The target is an ArsR family transcriptional regulator from a Candidatus Woesearchaeota archaeon.

Target sequence: MLQTRRKEIMGILEKQEMTLKQLAEHFAITPKEISEDLKHISQTIKAGHKKLVQRWAVCNSCGFVFKERKRLSRPTKCPECRSEDISEQKFSIQ

Starting binder sequence: QSLEFLRAIFNSPYFRTMIKEMKKLLREVEDEPGFRPYKERLEELLRIARETESPEELEKALDDLEDLYSDFNEAYERWKRRKAQQ

Modelled complex:
């Protein structure tokens, strides 16, 4: 079950960038469960010369990076410049 | 989530910048009694986050800090609009 889902996630992320919310909706599970799957996938793919690429949410106005923000939802306001123009976190495999 | 992982999140640039911003804006409204509960809640959440040995309690405190930030931003923007109308 988890092994099959993780293989499907890898296949998707090799073809496109996705948010945790998009993956969670696709598999009908929580974003937290997807986050755990991505942790395991990241370890597994190292042997195959592939890398889990993470694009953190970024403020488009000042470039502030929302690194290590715990919530998976889109940030609504930048704590550096207070802009609401924010690109949400995305994942892919390259 | 491990306690070590959650402590790293608390000390991350995101949380430090968010907390710094809230403190800065709370100083701007320090004479407004309606903002006192936000200041008190921030201080309590920071105390919990620094002192707790419970991963569950730390995780909740980090989540509550995000909620506080959201609620504070709404209250602050409302206050700014009222002040601009004077």
């Amino acid at each position: 079950m988890l092994q099959t889902r993780r293989k499907e996630i890898m296949g998707i992320l090799e073809k496109q960038e996705m948010t945790l919310k998009q993956l969670a909706e696709h598999f009908a599970i929580t974003p937290k469960e997807i986050s755990e799957d991505l942790k395991h996938i990241s370890q597994t793919i190292k042997a195959g010369h592939k890398k889990l690429v993470q694009r953190w949410a970024v403020c488009n106005s000042c470039g502030f990076v929302f690194k290590e923000r715990k919530r998976l939802s889109r940030p609504t306001k930048c704590p550096e410049c207070r802009s609401e123009d924010i690109s949400e976190q995305k994942f892919s495999i390259q | 989530q491990s306690l070590e992982f959650l402590r790293a999140i608390f000390n991350s640039p995101y949380f430090r910048t968010m907390i710094k911003e809230m403190k800065k804006l709370l100083r701007e409204v320090e004479d407004e009694p309606g903002f006192r509960p936000y200041k008190e809640r921030l201080e309590e959440l920071l105390r919990i986050a620094r002192e707790t040995e419970s991963p569950e309690e730390l995780e909740k405190a980090l989540d509550d800090l995000e909620d506080l930030y959201s609620d504070f931003n709404e209250a602050y923007e409302r206050w700014k609009r009222r002040k601009a109308q004077q």

All the structures and binding outcomes here were computed, and none was measured.

Taken on its own, the first trial's substitution, Glu59Asp, was predicted to favor binding. In the binder's fourth helix, Glu59 had rested against the target's Lys70 and formed a salt bridge with it. Aspartate, one carbon shorter, kept the bridge without the packing. It may have held the charge with less flexibility, though the contacts did not explain the gain. This variant became the working design.

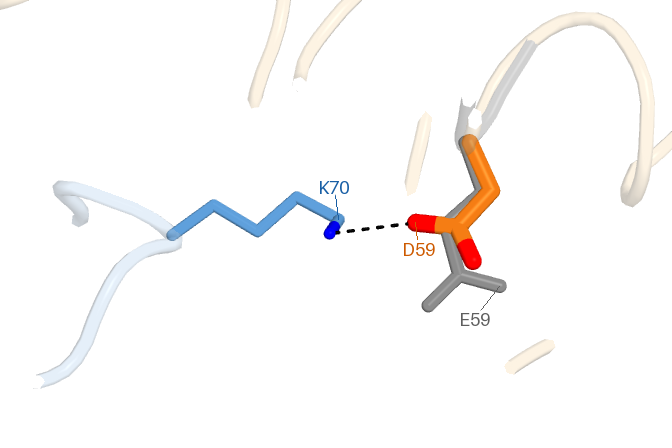
Glu59Asp beside the target's Lys70, with the old side chain in gray, the new one in orange and target residues in blue. In every panel, a dashed line is a polar contact in that particular model; the description keeps to bonds found in a majority of the models.

Given Ser12Lys and Glu21Tyr, the second variant was expected to fall far short of the working design. Ser12, in a binder loop, had touched the target's Glu68, while Glu21, in the second helix, had met the target's Pro79 and paired with its Arg82. The variant could not be placed reliably on the target. Adding a positive charge and removing a negative one may have suited this basic surface poorly, and the pair was dropped.

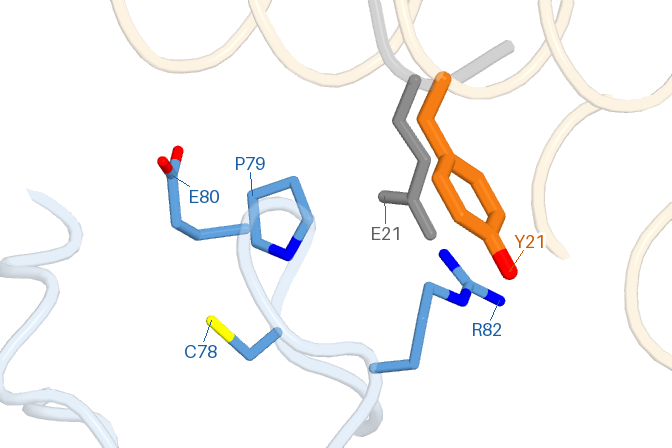
Glu21Tyr with the target's Cys78, Pro79, Glu80 and Arg82.

With Tyr69Trp and Glu77Asp, both in the fourth helix, predicted binding came out stronger in trial 3. Tryptophan lay against the target's Pro79 as tyrosine had, offering a broader ring. Asp77 kept the salt bridges to the target's Lys77 and Arg82, although it sat near the like-charged Glu84. The binder's Tyr76 also settled against Arg82, while its Glu21 stopped pairing with that arginine. Either substitution could have supplied the gain, and both were carried forward.

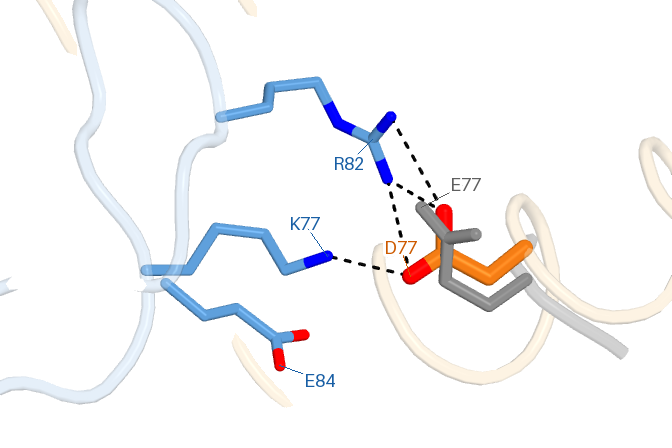
Glu77Asp with the target's Lys77, Arg82 and Glu84.

With Thr17Val and Asp77Trp in place for trial 4, the binder appeared in the model to underperform the working design badly. Thr17, in the second helix, had nestled against the target's Phe64, Pro79 and Glu80. Valine was similar in size, whereas tryptophan put a bulky, neutral ring where an acid had paired with the target's Lys77 and Arg82. No dependable binding arrangement emerged, and neither substitution was kept.

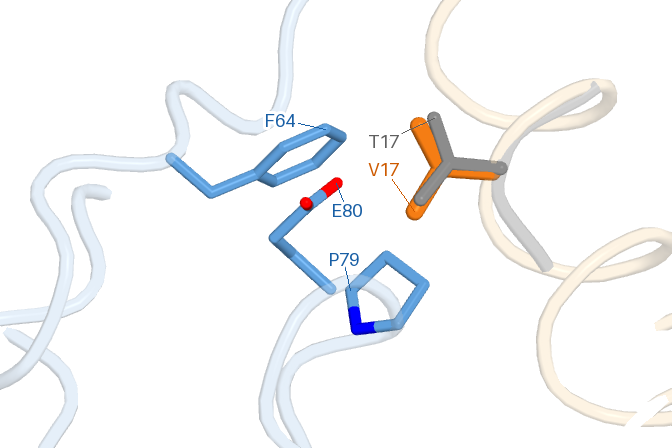
Thr17Val overlaid on the working design's complex, near the target's Phe64, Pro79 and Glu80.

In trial 5, Asp67Glu and Asp77Glu rendered the modelled binder much less sticky. Each lengthened an acid in the fourth helix. Glu77 still paired with the target's Lys77 and Arg82, but Glu67 only grazed the target's Arg71, with which Asp67 had formed a salt bridge. The binder's Asp63 also lost its backbone hydrogen bond to Arg71. Keeping the charges was not enough, which suggested that reach mattered too. Both aspartates stayed.

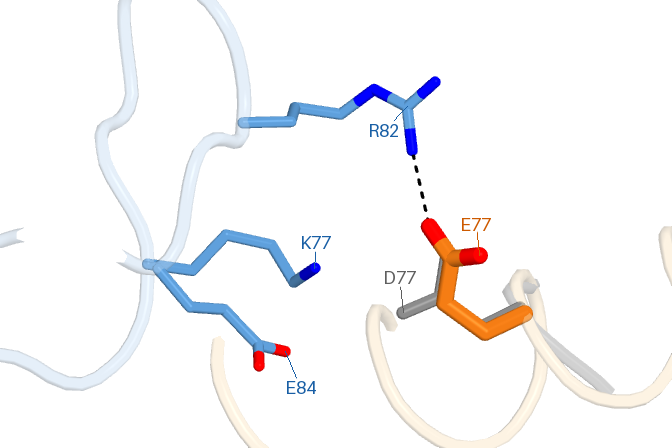
Asp77Glu with the target's Lys77, Arg82 and Glu84.

Taken together, Ile9Asp and Pro13Glu were predicted to favor binding strongly in trial 6. Ile9, in the first helix, had leaned on the target's Glu68. Aspartate instead lay against the target's Lys70, hydrogen-bonded to its backbone and formed a salt bridge with Arg71, a natural role for an acid beside a basic loop. In the second helix, Glu13 packed against the target's Phe64, which proline had scarcely reached.

The surrounding contacts shifted as well. The binder's Phe5 met Lys70, its Phe15 met Arg71 and its Gln1 hydrogen-bonded to the target's Ser42. Its Asp59 left Lys70 for the target's Lys39 and Arg71, and its Tyr14 lost a hydrogen bond to the target's Arg69. Both substitutions entered the working design.

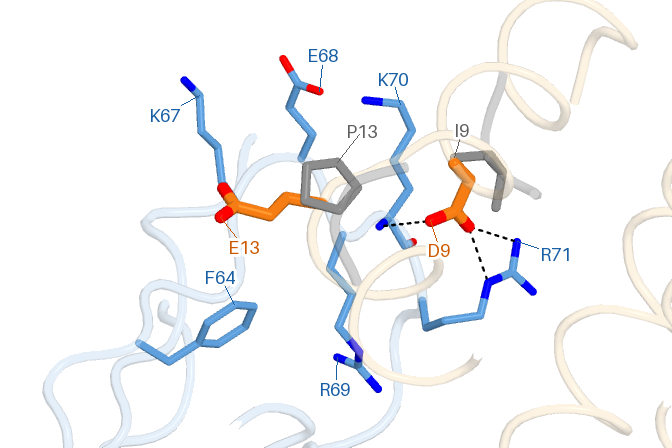
Ile9Asp and Pro13Glu with the target's Phe64 and its Lys67 to Arg71 stretch.

Given Asp9Glu and Asp59His, the trial 7 variant was expected to fall short of the working design. Glu9 preserved aspartate's contacts and added a hydrogen bond to the backbone of the target's Arg71. His59 kept a backbone hydrogen bond to Arg71 but, being mostly neutral, gave up the salt bridges to that residue and the target's Lys39. The lost charge was a plausible cause, though not an isolated one. The pair was set aside.

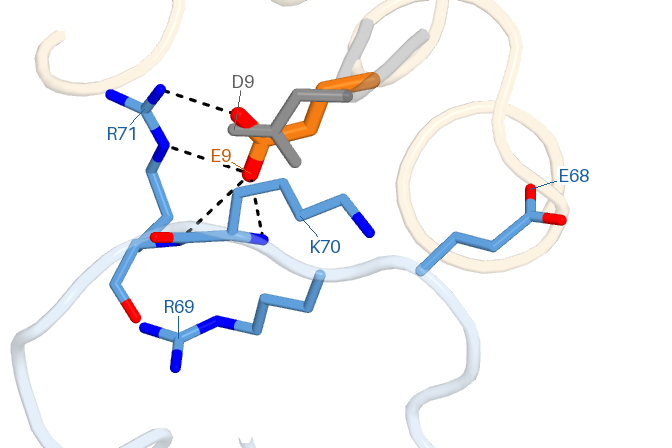
Asp9Glu with the target's Glu68, Arg69, Lys70 and Arg71.

With Asn73Trp, computed binding came out weaker in trial 8. In the fourth helix, Asn73 had touched the target's Lys77 and hydrogen-bonded to its Arg82. Tryptophan lay against both but lost the hydrogen bond, and the binder's neighboring Trp69 came away from Lys77. A small polar side chain seemed to fit better than another large ring, so asparagine remained.

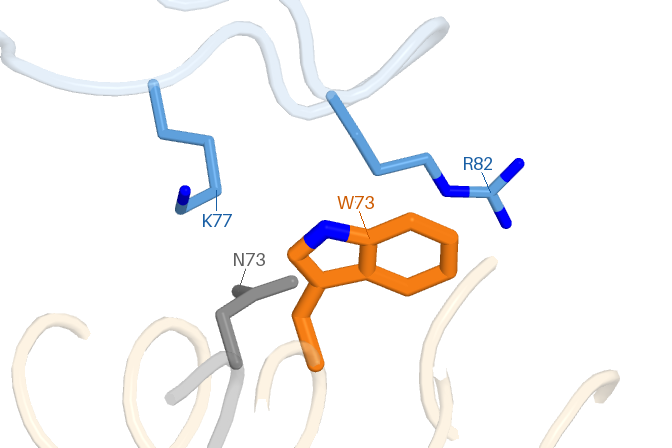
Asn73Trp with the target's Lys77 and Arg82.

With Gln1Ala in place for trial 9, the binder appeared to match the working design in predicted binding. Alanine lost the hydrogen bond to the target's Ser42 and found no lasting partner. That bond, at the presumably mobile tip of the chain, seemed to be worth little. The working design was unchanged.

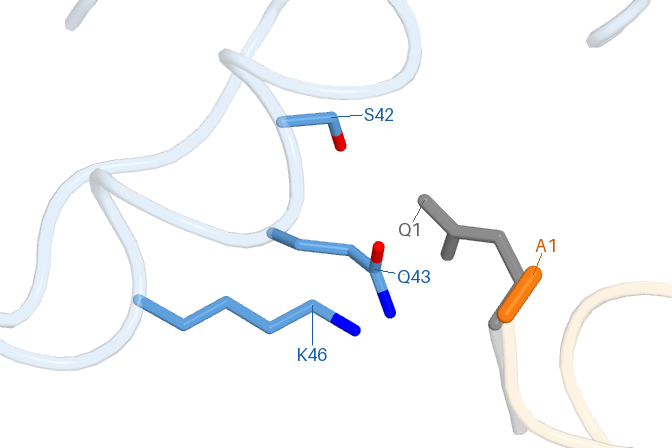
Gln1Ala with the target's Ser42, Gln43 and Lys46.

In trial 10, Glu13Ala and Leu62Glu made the modelled binder less sticky. Alanine lost the packing on the target's Phe64 and merely brushed its Glu68. In the fourth helix, Leu62 had rested on the target's Arg71, whereas glutamate paired with Lys70, and the binder's Asp9 lost its hydrogen bond to that lysine's backbone. The new salt bridge apparently could not repay these losses, and the variant was dropped.

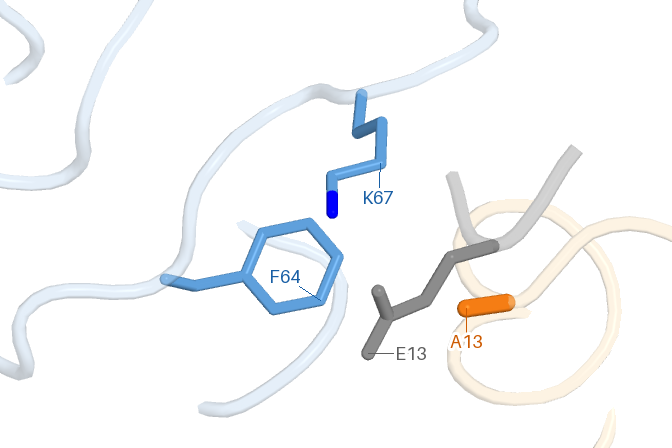
Glu13Ala with the target's Phe64 and Lys67.

Together, Asp9Glu and Tyr14His were predicted to disfavor binding in trial 11. Glu9 again kept its hold on the target's Lys70 and Arg71. In the second helix, Tyr14 had spanned the target's Phe66, Arg69 and Pro79, but the smaller histidine no longer reached the proline. That loss may have mattered, although Glu9 had now appeared in two weaker variants and could have shared the cost. Neither substitution was adopted.

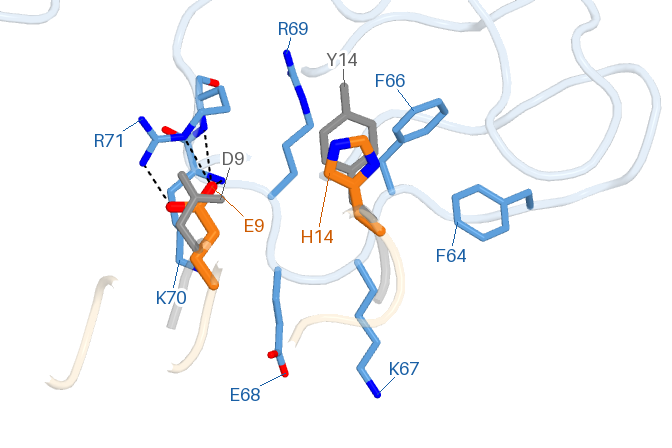
Asp9Glu and Tyr14His with the target's Phe64 and its Phe66 to Arg71 stretch.

Given Asp59Leu, the trial 12 variant was expected to bind less well than the working design. Leucine made no stable contact where aspartate had paired with the target's Lys39 and Arg71, and the binder's Leu62 also slipped off Arg71. In line with the histidine variant, this suggested that position 59 needed its negative charge. Aspartate stayed.

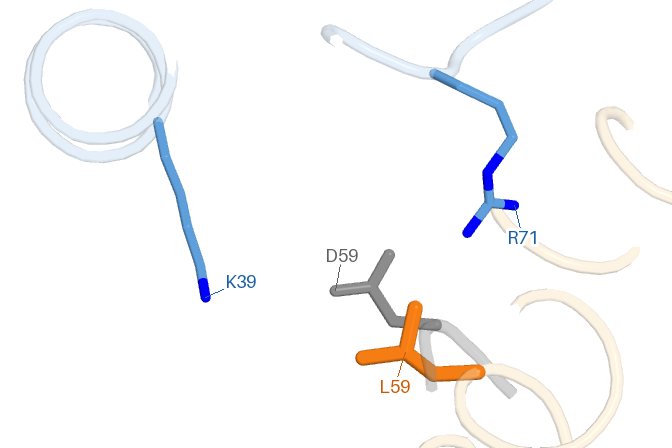
Asp59Leu with the target's Lys39 and Arg71.

With Thr17Val alone, predicted binding came out about equal to the working design in trial 13. Valine sat against the target's Phe64, Pro79 and Glu80 just as threonine had, so shape seemed to matter more than the hydroxyl. This pointed toward Asp77Trp as the trouble in trial 4, although the binder had changed since then. Threonine was retained.

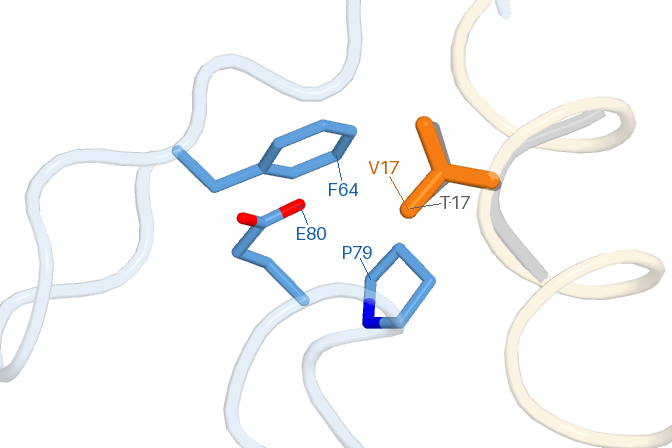
Thr17Val with the target's Phe64, Pro79 and Glu80.

With Phe15Val in place for trial 14, the binder was predicted to underperform the working design. Phe15, in the second helix, had lain against the target's Arg71, and valine lost touch with the target. Aromatic rings pair well with arginine's flat, charged end, an interaction that a short aliphatic side chain could not supply. Phenylalanine was kept.

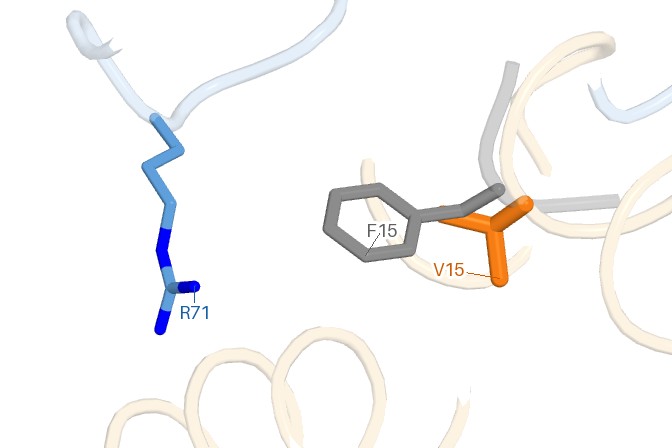
Phe15Val beside the target's Arg71.

In trial 15, Asp9Leu and Ser12Asn left the modelled binder less sticky. Leucine still touched the target's Lys70 but made neither the hydrogen bond to its backbone nor the salt bridge to Arg71. Asn12 gained a hydrogen bond to the backbone of the target's Glu68. Meanwhile the binder's Phe5 and Phe15 lost their contacts and its Asp59 returned to Lys70, much as before trial 6. The pair was discarded.

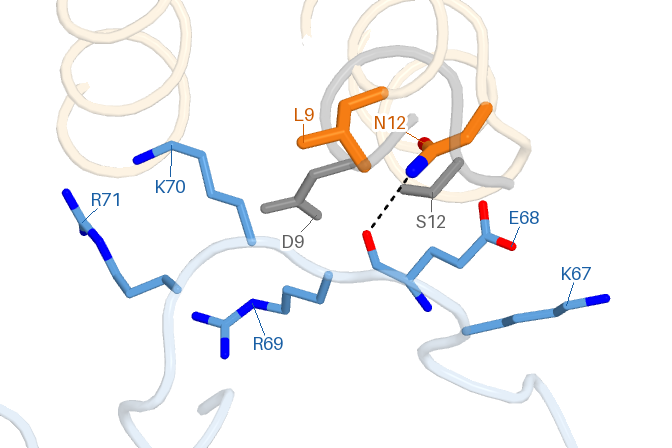
Asp9Leu and Ser12Asn with the target's Lys67 to Arg71 stretch.

Taken on its own, Asp9Met was predicted to disfavor binding strongly in trial 16. Methionine lay against the target's Glu68 and Lys70 without aspartate's polar links, and the surrounding contacts reverted as they had with leucine. This single substitution suggested that the acid at position 9 anchored the arrangement gained in trial 6. Asp9 stayed.

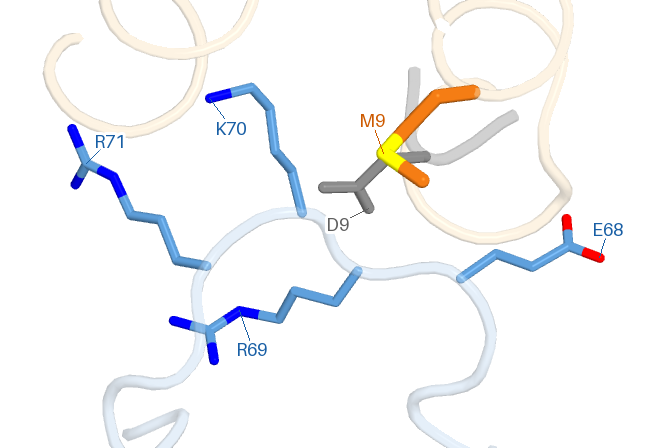
Asp9Met with the target's Glu68, Arg69, Lys70 and Arg71.

Given Glu21Ala and Asp63Asn, the trial 17 variant was expected to equal the working design. Alanine gave up the packing on the target's Arg82 and only skimmed its Pro79. In the fourth helix, Asn63 replaced a salt bridge to the target's Arg71 with a hydrogen bond. The charge may have been dispensable because the binder's Asp9 and Asp59 already served that arginine. Neither substitution was carried forward.

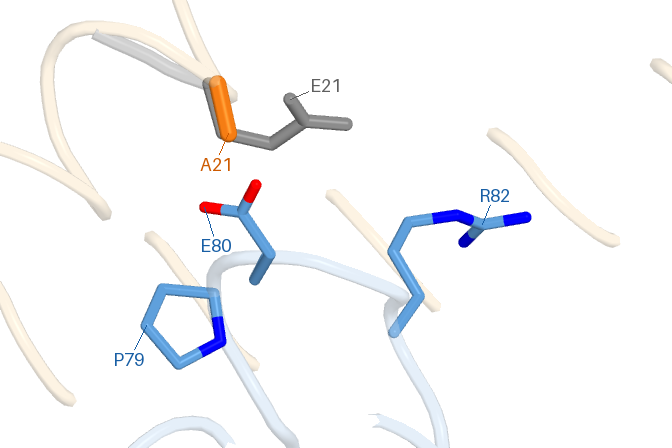
Glu21Ala with the target's Pro79, Glu80 and Arg82.

With Leu62Phe and Glu66Lys, computed binding came out far weaker in trial 18. Both original residues, in the fourth helix, had touched the target's Arg71, and Glu66 had also paired with its Arg69 and hydrogen-bonded to its Ser73. The variant had no trustworthy placement on the target. Reversing a charge beside these arginines was a likely cause, though the bulkier phenylalanine could have contributed. Both were dropped.

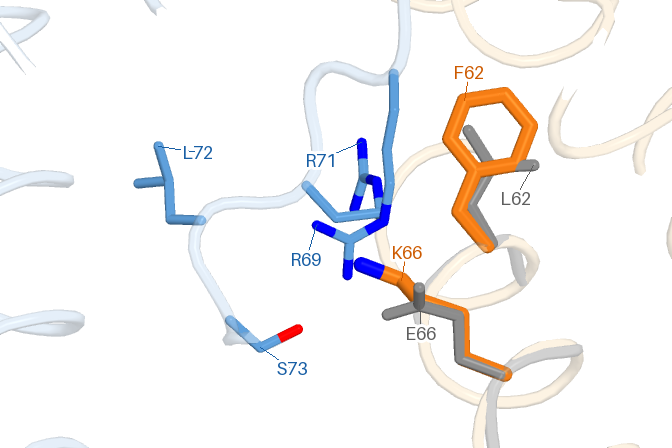
Leu62Phe and Glu66Lys overlaid on the working design's complex, near the target's Arg69, Arg71, Leu72 and Ser73.

With Ser12Arg in place for trial 19, the binder was predicted to underperform the working design by a wide margin. Arginine kept serine's contact with the target's Glu68 and added a salt bridge, but it also brought positive charge close to the target's Lys70. Repulsion or crowding probably outweighed the new pairing, consistent with the lysine variant in trial 2. Serine remained.

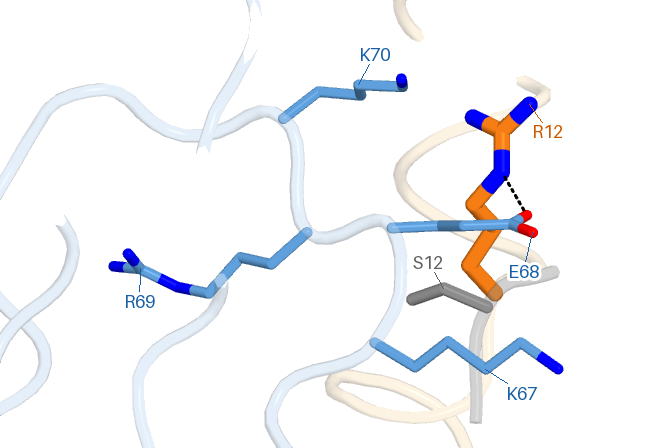
Ser12Arg with the target's Lys67, Glu68, Arg69 and Lys70.

The best design overall was the one from trial 6, carrying Ile9Asp, Pro13Glu, Glu59Asp, Tyr69Trp and Glu77Asp. It was predicted to bind far better than the starting binder, with a confidently modelled interface.

Final binder sequence: QSLEFLRADFNSEYFRTMIKEMKKLLREVEDEPGFRPYKERLEELLRIARETESPEELDKALDDLEDLWSDFNEAYDRWKRRKAQQ

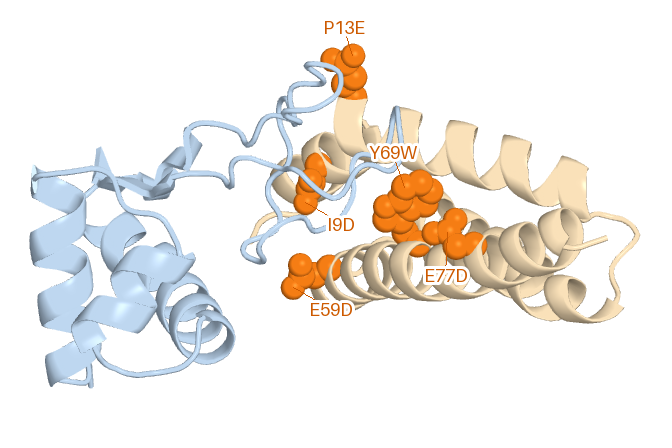
The final complex, with the target in pale blue, the binder in pale orange and the side chains that differ from the start as orange spheres.

For this target, the predictions favored well-placed acids facing its basic residues. The clearest cases were the binder's Asp9, against the target's Lys70 and Arg71, and Asp59, against Lys39 and Arg71. Paired substitutions gave less direct support for Glu66 near the target's Arg69, Asp77 near Arg82 and a short acid at binder position 67.

Around those charges, the predictions favored an aromatic ring at binder position 15 for the target's Arg71, and a small hydrogen-bonding residue at 73 for Arg82. Less certainly, they favored large rings at 14 and 69 over the target's Pro79, leucine at 62, and enough length at 13 to reach the target's Phe64. Position 17 accepted threonine or valine, while Gln1 and the charges at 21 and 63 appeared expendable.

The predictions weighed against hydrophobic replacements at binder positions 9 and 59, tryptophan at 73 and probably 77, and positive charge at 12 and probably 66, even where such a residue gained a contact of its own.